The target is a DNA processing protein from Pseudonocardiaceae.

Target sequence: MTITDLLAARAFLLRATEPPAPAVGAFVVAHGPVEAVERIRSGAAPQAVLQEICNPRSRIDDDLAAIDAGRGRLLTPDDPGWPHGAFHSLSEHGLGAPLGLWVRGNAGLAESTRAAVSVVGSRAATGYGEHVAKTLGMDLSRSGVTVLASGAYGIDGHAHCGALLGPTPPIAVLACGVDVAYPQGHARLLDSVAHNGLLISEYPFGTRPTRPRFAARGRLLAALGVATVVVEAGLRSGAVAVAYTAAALGRRVYGVPGPITSAASTGVTDLFRAGVATPIAAADHITHQEGIR

Starting minibinder sequence: RRREKERLRRQLLELFDEFVDSDLDDSEDRKVYSKLREIFNDFASSHDIDDDVYYRFEELFDDFRSAIKSGHNPDDALFELFDLLLDALFD

Co-folded model of the target and the binder:
């Protein structure tokens, strides 16, 4: 069994499924990726596994060519850089560990996520939220903490901007292919994150985002961070969903206080009332609590 | 005109947060489409839009209506409308 056979099997599984794919994940653990793919292609797999296969005739030649051309790499559970502990928590909670990750950038994922904080919030941030997100991103990076965020407009984008002012490589967790500049207004920001840190995605080259993909990506932010900070969020925000997932995985959740009259902070205020989030005013409130020096 | 552009950016981002966080429901998609058309009309009335960009917006609005009538998933058309308008407002 060659490294090329393992990569081809993982690339196929990533194109053939729509994450999360927990039944496929368990099947791959039981049989290995190469045998799992052969059994899936022949229909010799449990119905629960086959139900997770959306595109059984997926072609991966372009994916393998992209790796050969240096346009990205495929990180898998067979690599020493795989963050086993973080993704095992997803499996334990029935949320589906990723089958593999497409990566742009040279930073190590497992090393970077030993002390990582997810910074999440609304796209429609206030000037206050933007400033706080950027200041937190910068101060976390200066403390040796990896900032994890989605690359989106608003809170996440400003967290990335702040982190890039510090020395610690940031990570963007994407709901699209690592080759897709999304949103387009962050093309330069995402190139900077790739150059100084990592872009990671469950989605193959050329994949565009969908609403379910934004939601599925949220679980990776929850799992990879030792903690999650919500800066600004409405009640139904995806950032609030990430916070609840992080709490369910045993991660601490922090929130940035905002005015009680601000609609931009209603989700954070509800997280405080629910006892899910601890209020913060500075990055060292997080680094002290998490024991990061 | 910078304050008007900033107001439209904020409206669009609020709508995009709502769209991303909503259930896949035809009535919610039609509501999002209507609000997108309103934001586009406000932008077009207060800014000089390249004819090619205007034509592309109208084409995507037609794609949305066609997807709904055909029973196809309109999300691709909605995402392209958001992307085109966000790019124009953040340019």

All structures and binding effects here are computed, not measured, and could be mistaken.

Q: Trial 1 puts F19I and F79W into the starting binder, which serves as the parent until a variant beats it. Is the prediction a gain, a loss or a wash?

A: A loss. Binder F19, in helix 1, lies against target R211 and hydrogen-bonds to it through its own backbone; I19 keeps only the packing. In helix 4, W79 retains the contacts of F79 with target T210, R211 and F214, adds Y182 and P209, and hydrogen-bonds to the P209 backbone. However, binder D83 loses its hydrogen bond to target Y182 and its salt bridge with R208. A broader footprint at one position does not guarantee a better design.

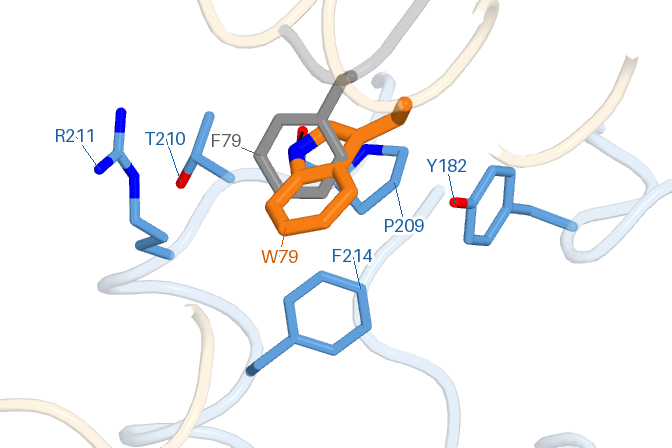
Binder F79W beside target Y182, P209, T210, R211 and F214, with the old side chain gray, the new one orange and target residues blue. These views use one predicted model apiece and draw its polar contacts as dashes; only those that persist from model to model count as bonds in the text.

Q: In trial 2, is the F19D and D75W variant predicted to out-bind the parent?

A: No, it falls far short. In the parent, the ring of binder F19 rests on target R211, while D75 in helix 4 pairs with that arginine's charge. The variant cannot be placed reliably on the target, so its contacts are unknown. Removing both kinds of support for R211 at once is a plausible cause.

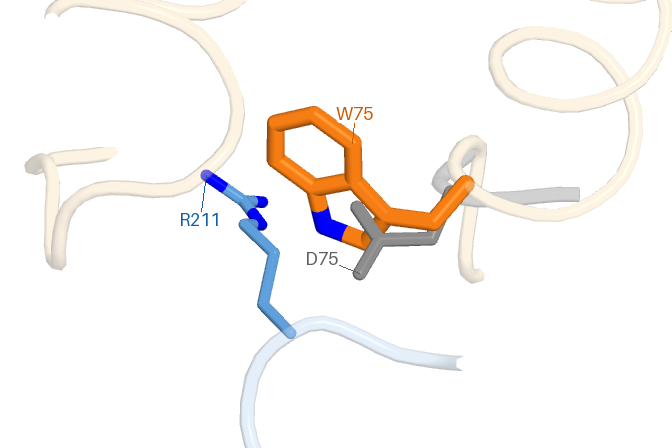
Binder D75W near target R211, with the variant laid onto the parent's pose.

Q: In trial 3, do L13A, D17E and F19N leave the predicted affinity intact?

A: No, it drops sharply. All three sit in helix 1. Binder L13 touches target R123, A124 and Y153, but the shorter A13 misses Y153. Binder D17 forms a salt bridge with target R123 and hydrogen-bonds to the backbone of R123 and A124; E17 keeps only the R123 backbone bond and leans on S122 and S237. Binder N19 hardly reaches target R211. Each substitution gives something up, so the blame cannot be assigned to one.

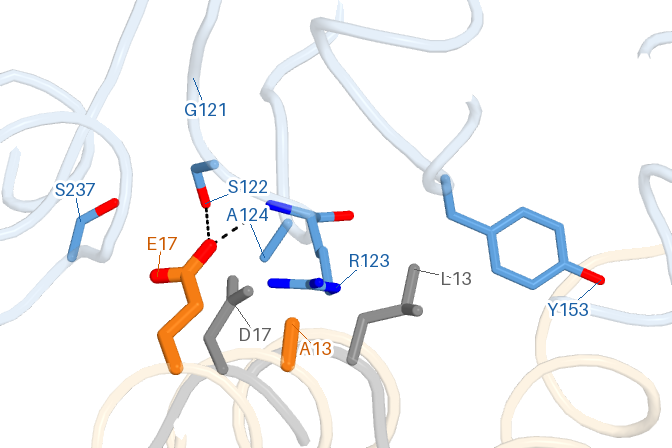
Binder D17E and L13A near target S122, R123, A124, Y153 and S237.

Q: After D83L and L86P in trial 4, how well is the binder expected to bind?

A: Probably less well than before. Binder L83 packs against target Y182 and P209, but cannot make the aspartate's hydrogen bond to Y182 or its salt bridge with R208. Binder L86 rests on target Y153, which P86 only grazes, and proline may also distort helix 4. Binder E80 takes over the pairing with target R208 and D87 bonds to Y153, but binder D29 loses its salt bridge with target R211.

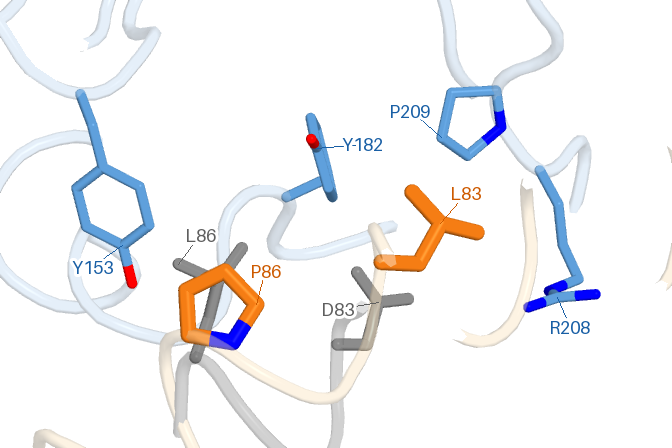
Binder D83L and L86P with target Y153, Y182, R208 and P209.

Q: In trial 5, does the E14M, S22T and F90L variant show enhanced predicted affinity over the parent?

A: No, it is comparable. Binder M14 touches target A124 just as E14 does. In the loop after helix 1, T22 loses the hydrogen bond that S22 makes to target R211. At the end of helix 4, L90 merely brushes target Y153 and G185, whereas F90 packs against Y153. These contacts appear to have some slack, and the parent stays.

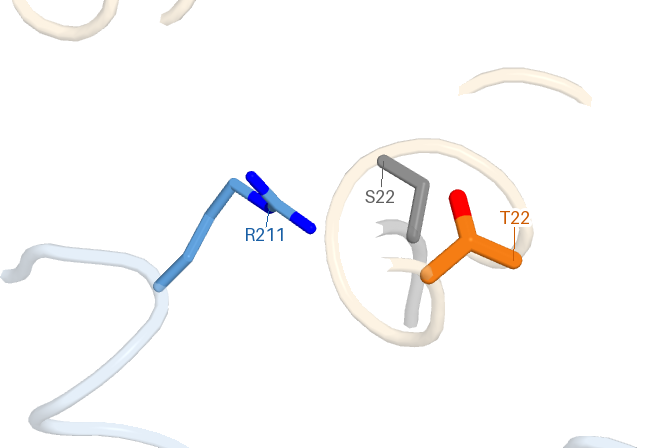
Binder S22T next to target R211.

Q: Is predicted binding gained or reduced with E14W, F16H and D75Q in trial 6?

A: Neither; it is essentially unchanged. Binder W14 still touches target A124. In helix 1, H16 keeps the packing of F16 on target R123 and Y182 and adds a hydrogen bond to Y182. The uncharged Q75 gives up the salt bridge with target R211. Binder D83 trades its bonds to target Y182 and R208 for contacts with P183 and the Q184 backbone. The gains and losses may simply cancel.

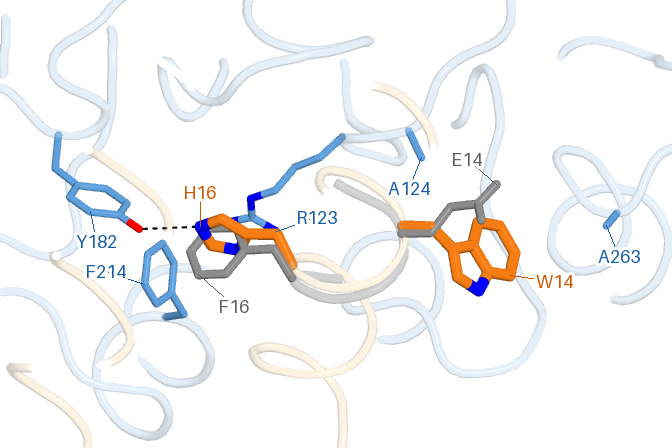
Binder F16H and E14W near target R123, A124, Y182 and F214.

Q: A quick check on S22T and F79W in trial 7: predicted gain, loss or wash?

A: A wash. Binder T22 now bonds to target R211 through its backbone and touches R236, while W79 adds target P209 to the contacts of F79. Binder L24 and D29 let go of target R211, and R10 loses its bond to the A124 backbone. Since tryptophan at 79 is tolerated here, F19I becomes the likelier suspect in trial 1, though it is never tested alone.

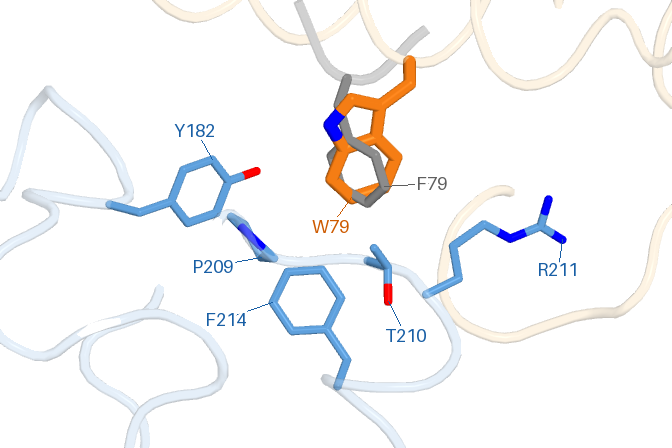
Binder F79W with target Y182, P209, T210, R211 and F214.

Q: In trial 8, can the L13V and L24H variant out-bind the parent in the predictions?

A: No, it falls well short. Binder H24, in the loop, keeps the leucine's packing on target R211 and even adds a hydrogen bond. Binder V13, however, no longer reaches target Y153, and binder L86 loses that ring too. Both variants with a shorter residue at 13 miss Y153 and fare much worse, which suggests that leucine's reach matters.

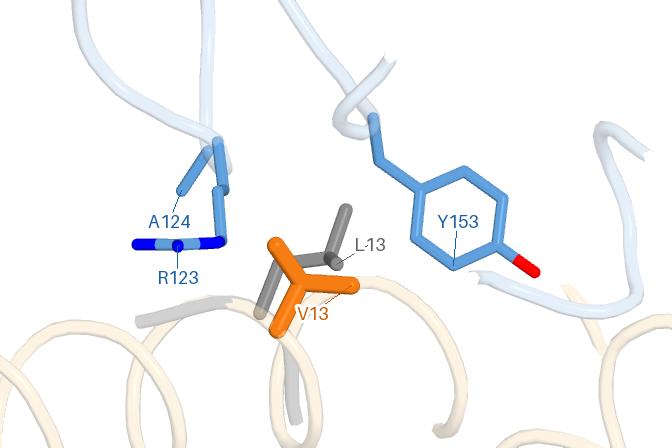
Binder L13V with target R123, A124 and Y153.

Q: In trial 9, do D17E, F19W and D75E leave the expected affinity intact?

A: Yes, it is about the same. Binder E17 again loses the salt bridge with target R123 and the bond to the A124 backbone, but hydrogen-bonds to S122 and the R123 backbone. Binder W19 engages target R211 as F19 does, and E75 adds a bond to the R211 backbone while keeping the salt bridge. So D17E can be tolerated, and position 19 seems to want an aromatic ring, a good surface for arginine to lie against. The parent is retained.

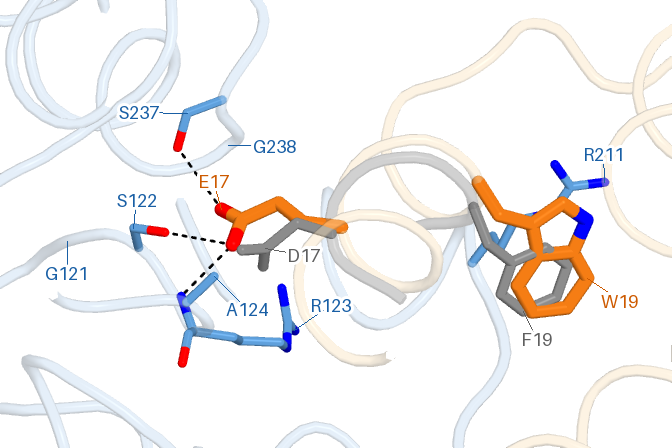
Binder D17E and F19W near target S122, R123, A124 and R211.

Q: After R10H and L24A in trial 10, how well is the binder predicted to bind?

A: Probably better than before. In helix 1, binder R10 hydrogen-bonds to the backbone of target A124 and A125, whereas H10 simply packs against A124. Binder A24 keeps little of the leucine's contact with target R211. The thinner contacts do not explain the improvement. Both substitutions carry forward into the new parent.

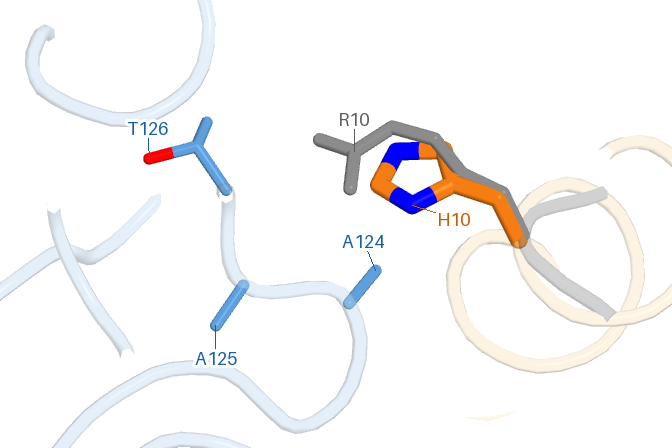
Binder R10H beside target A124, A125 and T126.

Q: In trial 11, does the L12A and D75E variant show enhanced computed affinity over the parent?

A: Yes, enhanced. Binder position 12, in helix 1, has no lasting target contact with either side chain. Binder E75 preserves the salt bridge with target R211, and adds packing and a hydrogen bond to its backbone, while binder V20 slips off target R123. Glutamate's extra length may suit this spot, but D75E is also part of the neutral trial 9, and L12A could act indirectly. Both join the parent.

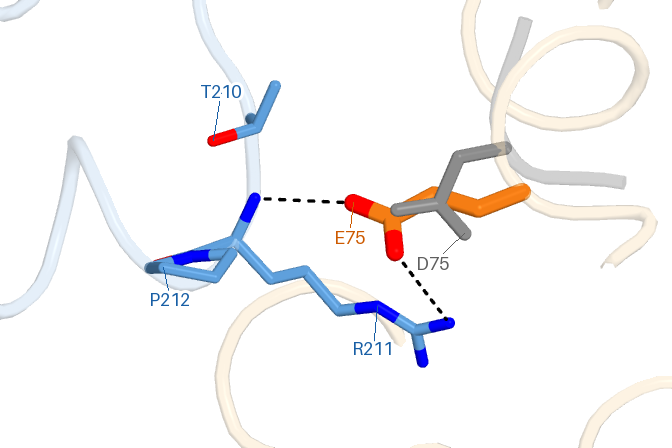
Binder D75E with target T210, R211 and P212.

Q: Is modelled binding gained or reduced with F16Q, D42E and L81I in trial 12?

A: Gained. In this parent, binder F16 packs against target R123 and F214; Q16 keeps R123 and hydrogen-bonds to Y182. Binder positions 42 in helix 2 and 81 in helix 4 stay clear of the target before and after. Binder V20 regains target R123, E75 reaches T210 and F79 reaches P209, although D83 loses its bonds to Y182 and R208. A polar partner for the tyrosine hydroxyl may help, but H16 supplies one in trial 6 without a net gain. All three substitutions are kept.

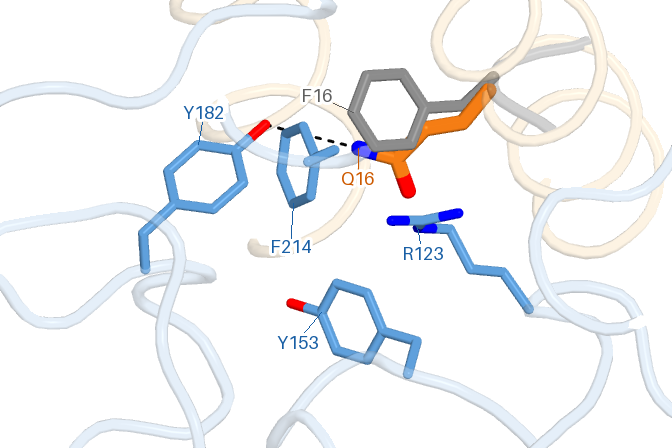
Binder F16Q with target R123, Y153, Y182 and F214.

Q: A quick check on E14Q, H72G and L84V in trial 13: is it a computed gain, loss or wash?

A: A wash, so the parent stands. Binder Q14 touches target A124 as glutamate, methionine and tryptophan do, suggesting that this position is undemanding. Binder loop position 72 has no consistent target contact either way, and V84 in helix 4 only skims target Q184, like L84.

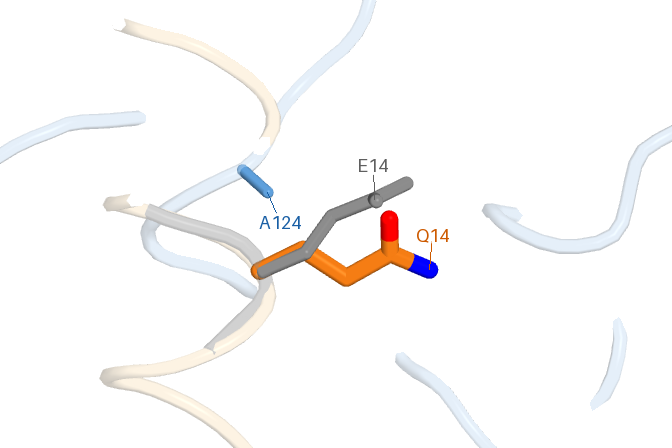
Binder E14Q beside target A124.

Q: In trial 14, is the Y33N and A77T variant expected to out-bind the parent?

A: No, it falls far short. Neither binder Y33 in helix 2 nor A77 in helix 4 is in steady contact with the target, yet the variant yields no trustworthy bound structure. Interface contacts cannot account for this. Losing a large ring and introducing a branched side chain may disturb how the binder's own helices fit together.

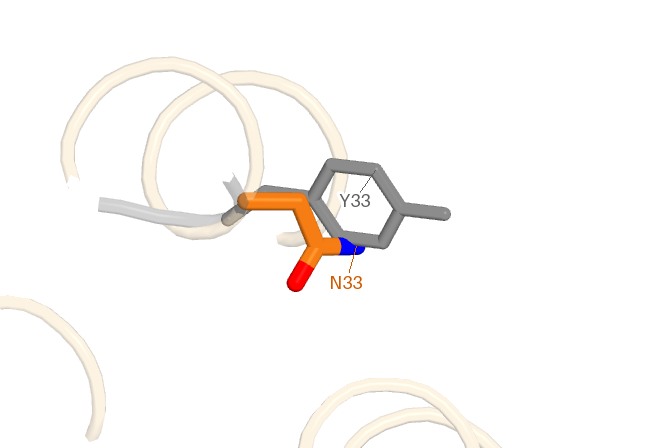
Binder Y33N, with no target residue close enough to be drawn.

The best design overall comes from trial 12 and carries R10H, L12A, F16Q, L24A, D42E, D75E and L81I. It is predicted to bind far better than the start, and its interface is modelled with confidence.

Final sequence: RRREKERLRHQALELQDEFVDSDADDSEDRKVYSKLREIFNEFASSHDIDDDVYYRFEELFDDFRSAIKSGHNPEDALFEIFDLLLDALFD

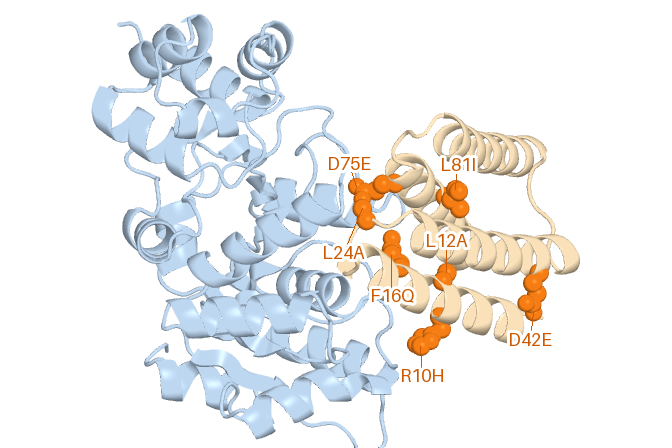
The final complex, with the target pale blue, the binder pale orange and the side chains that differ from the start as orange spheres.

The predictions favor a binder that surrounds target R211 with an aromatic ring at 19, acidic side chains at 29 and 75, and a small polar residue at 22. Another binder ring, at 79, covers target P209 to R211 and F214. Around target R123 and A124, they favor leucine at 13, an acidic residue at 17 and valine at 20, with binder D21 bonding to the target G238 backbone. Binder L13, L86 and F90 give target Y153 hydrophobic company, while Q16 and D83 offer polar partners to target Y182 and Q184. Binder position 14 is permissive, and small alanine suffices at 24.

Because substitutions always come in groups, the warnings are inferences. The predictions disfavor shortening binder L13, removing the ring at 19, putting proline into helix 4, combining F19D with D75W, and combining Y33N with A77T, even though that pair lies away from the target.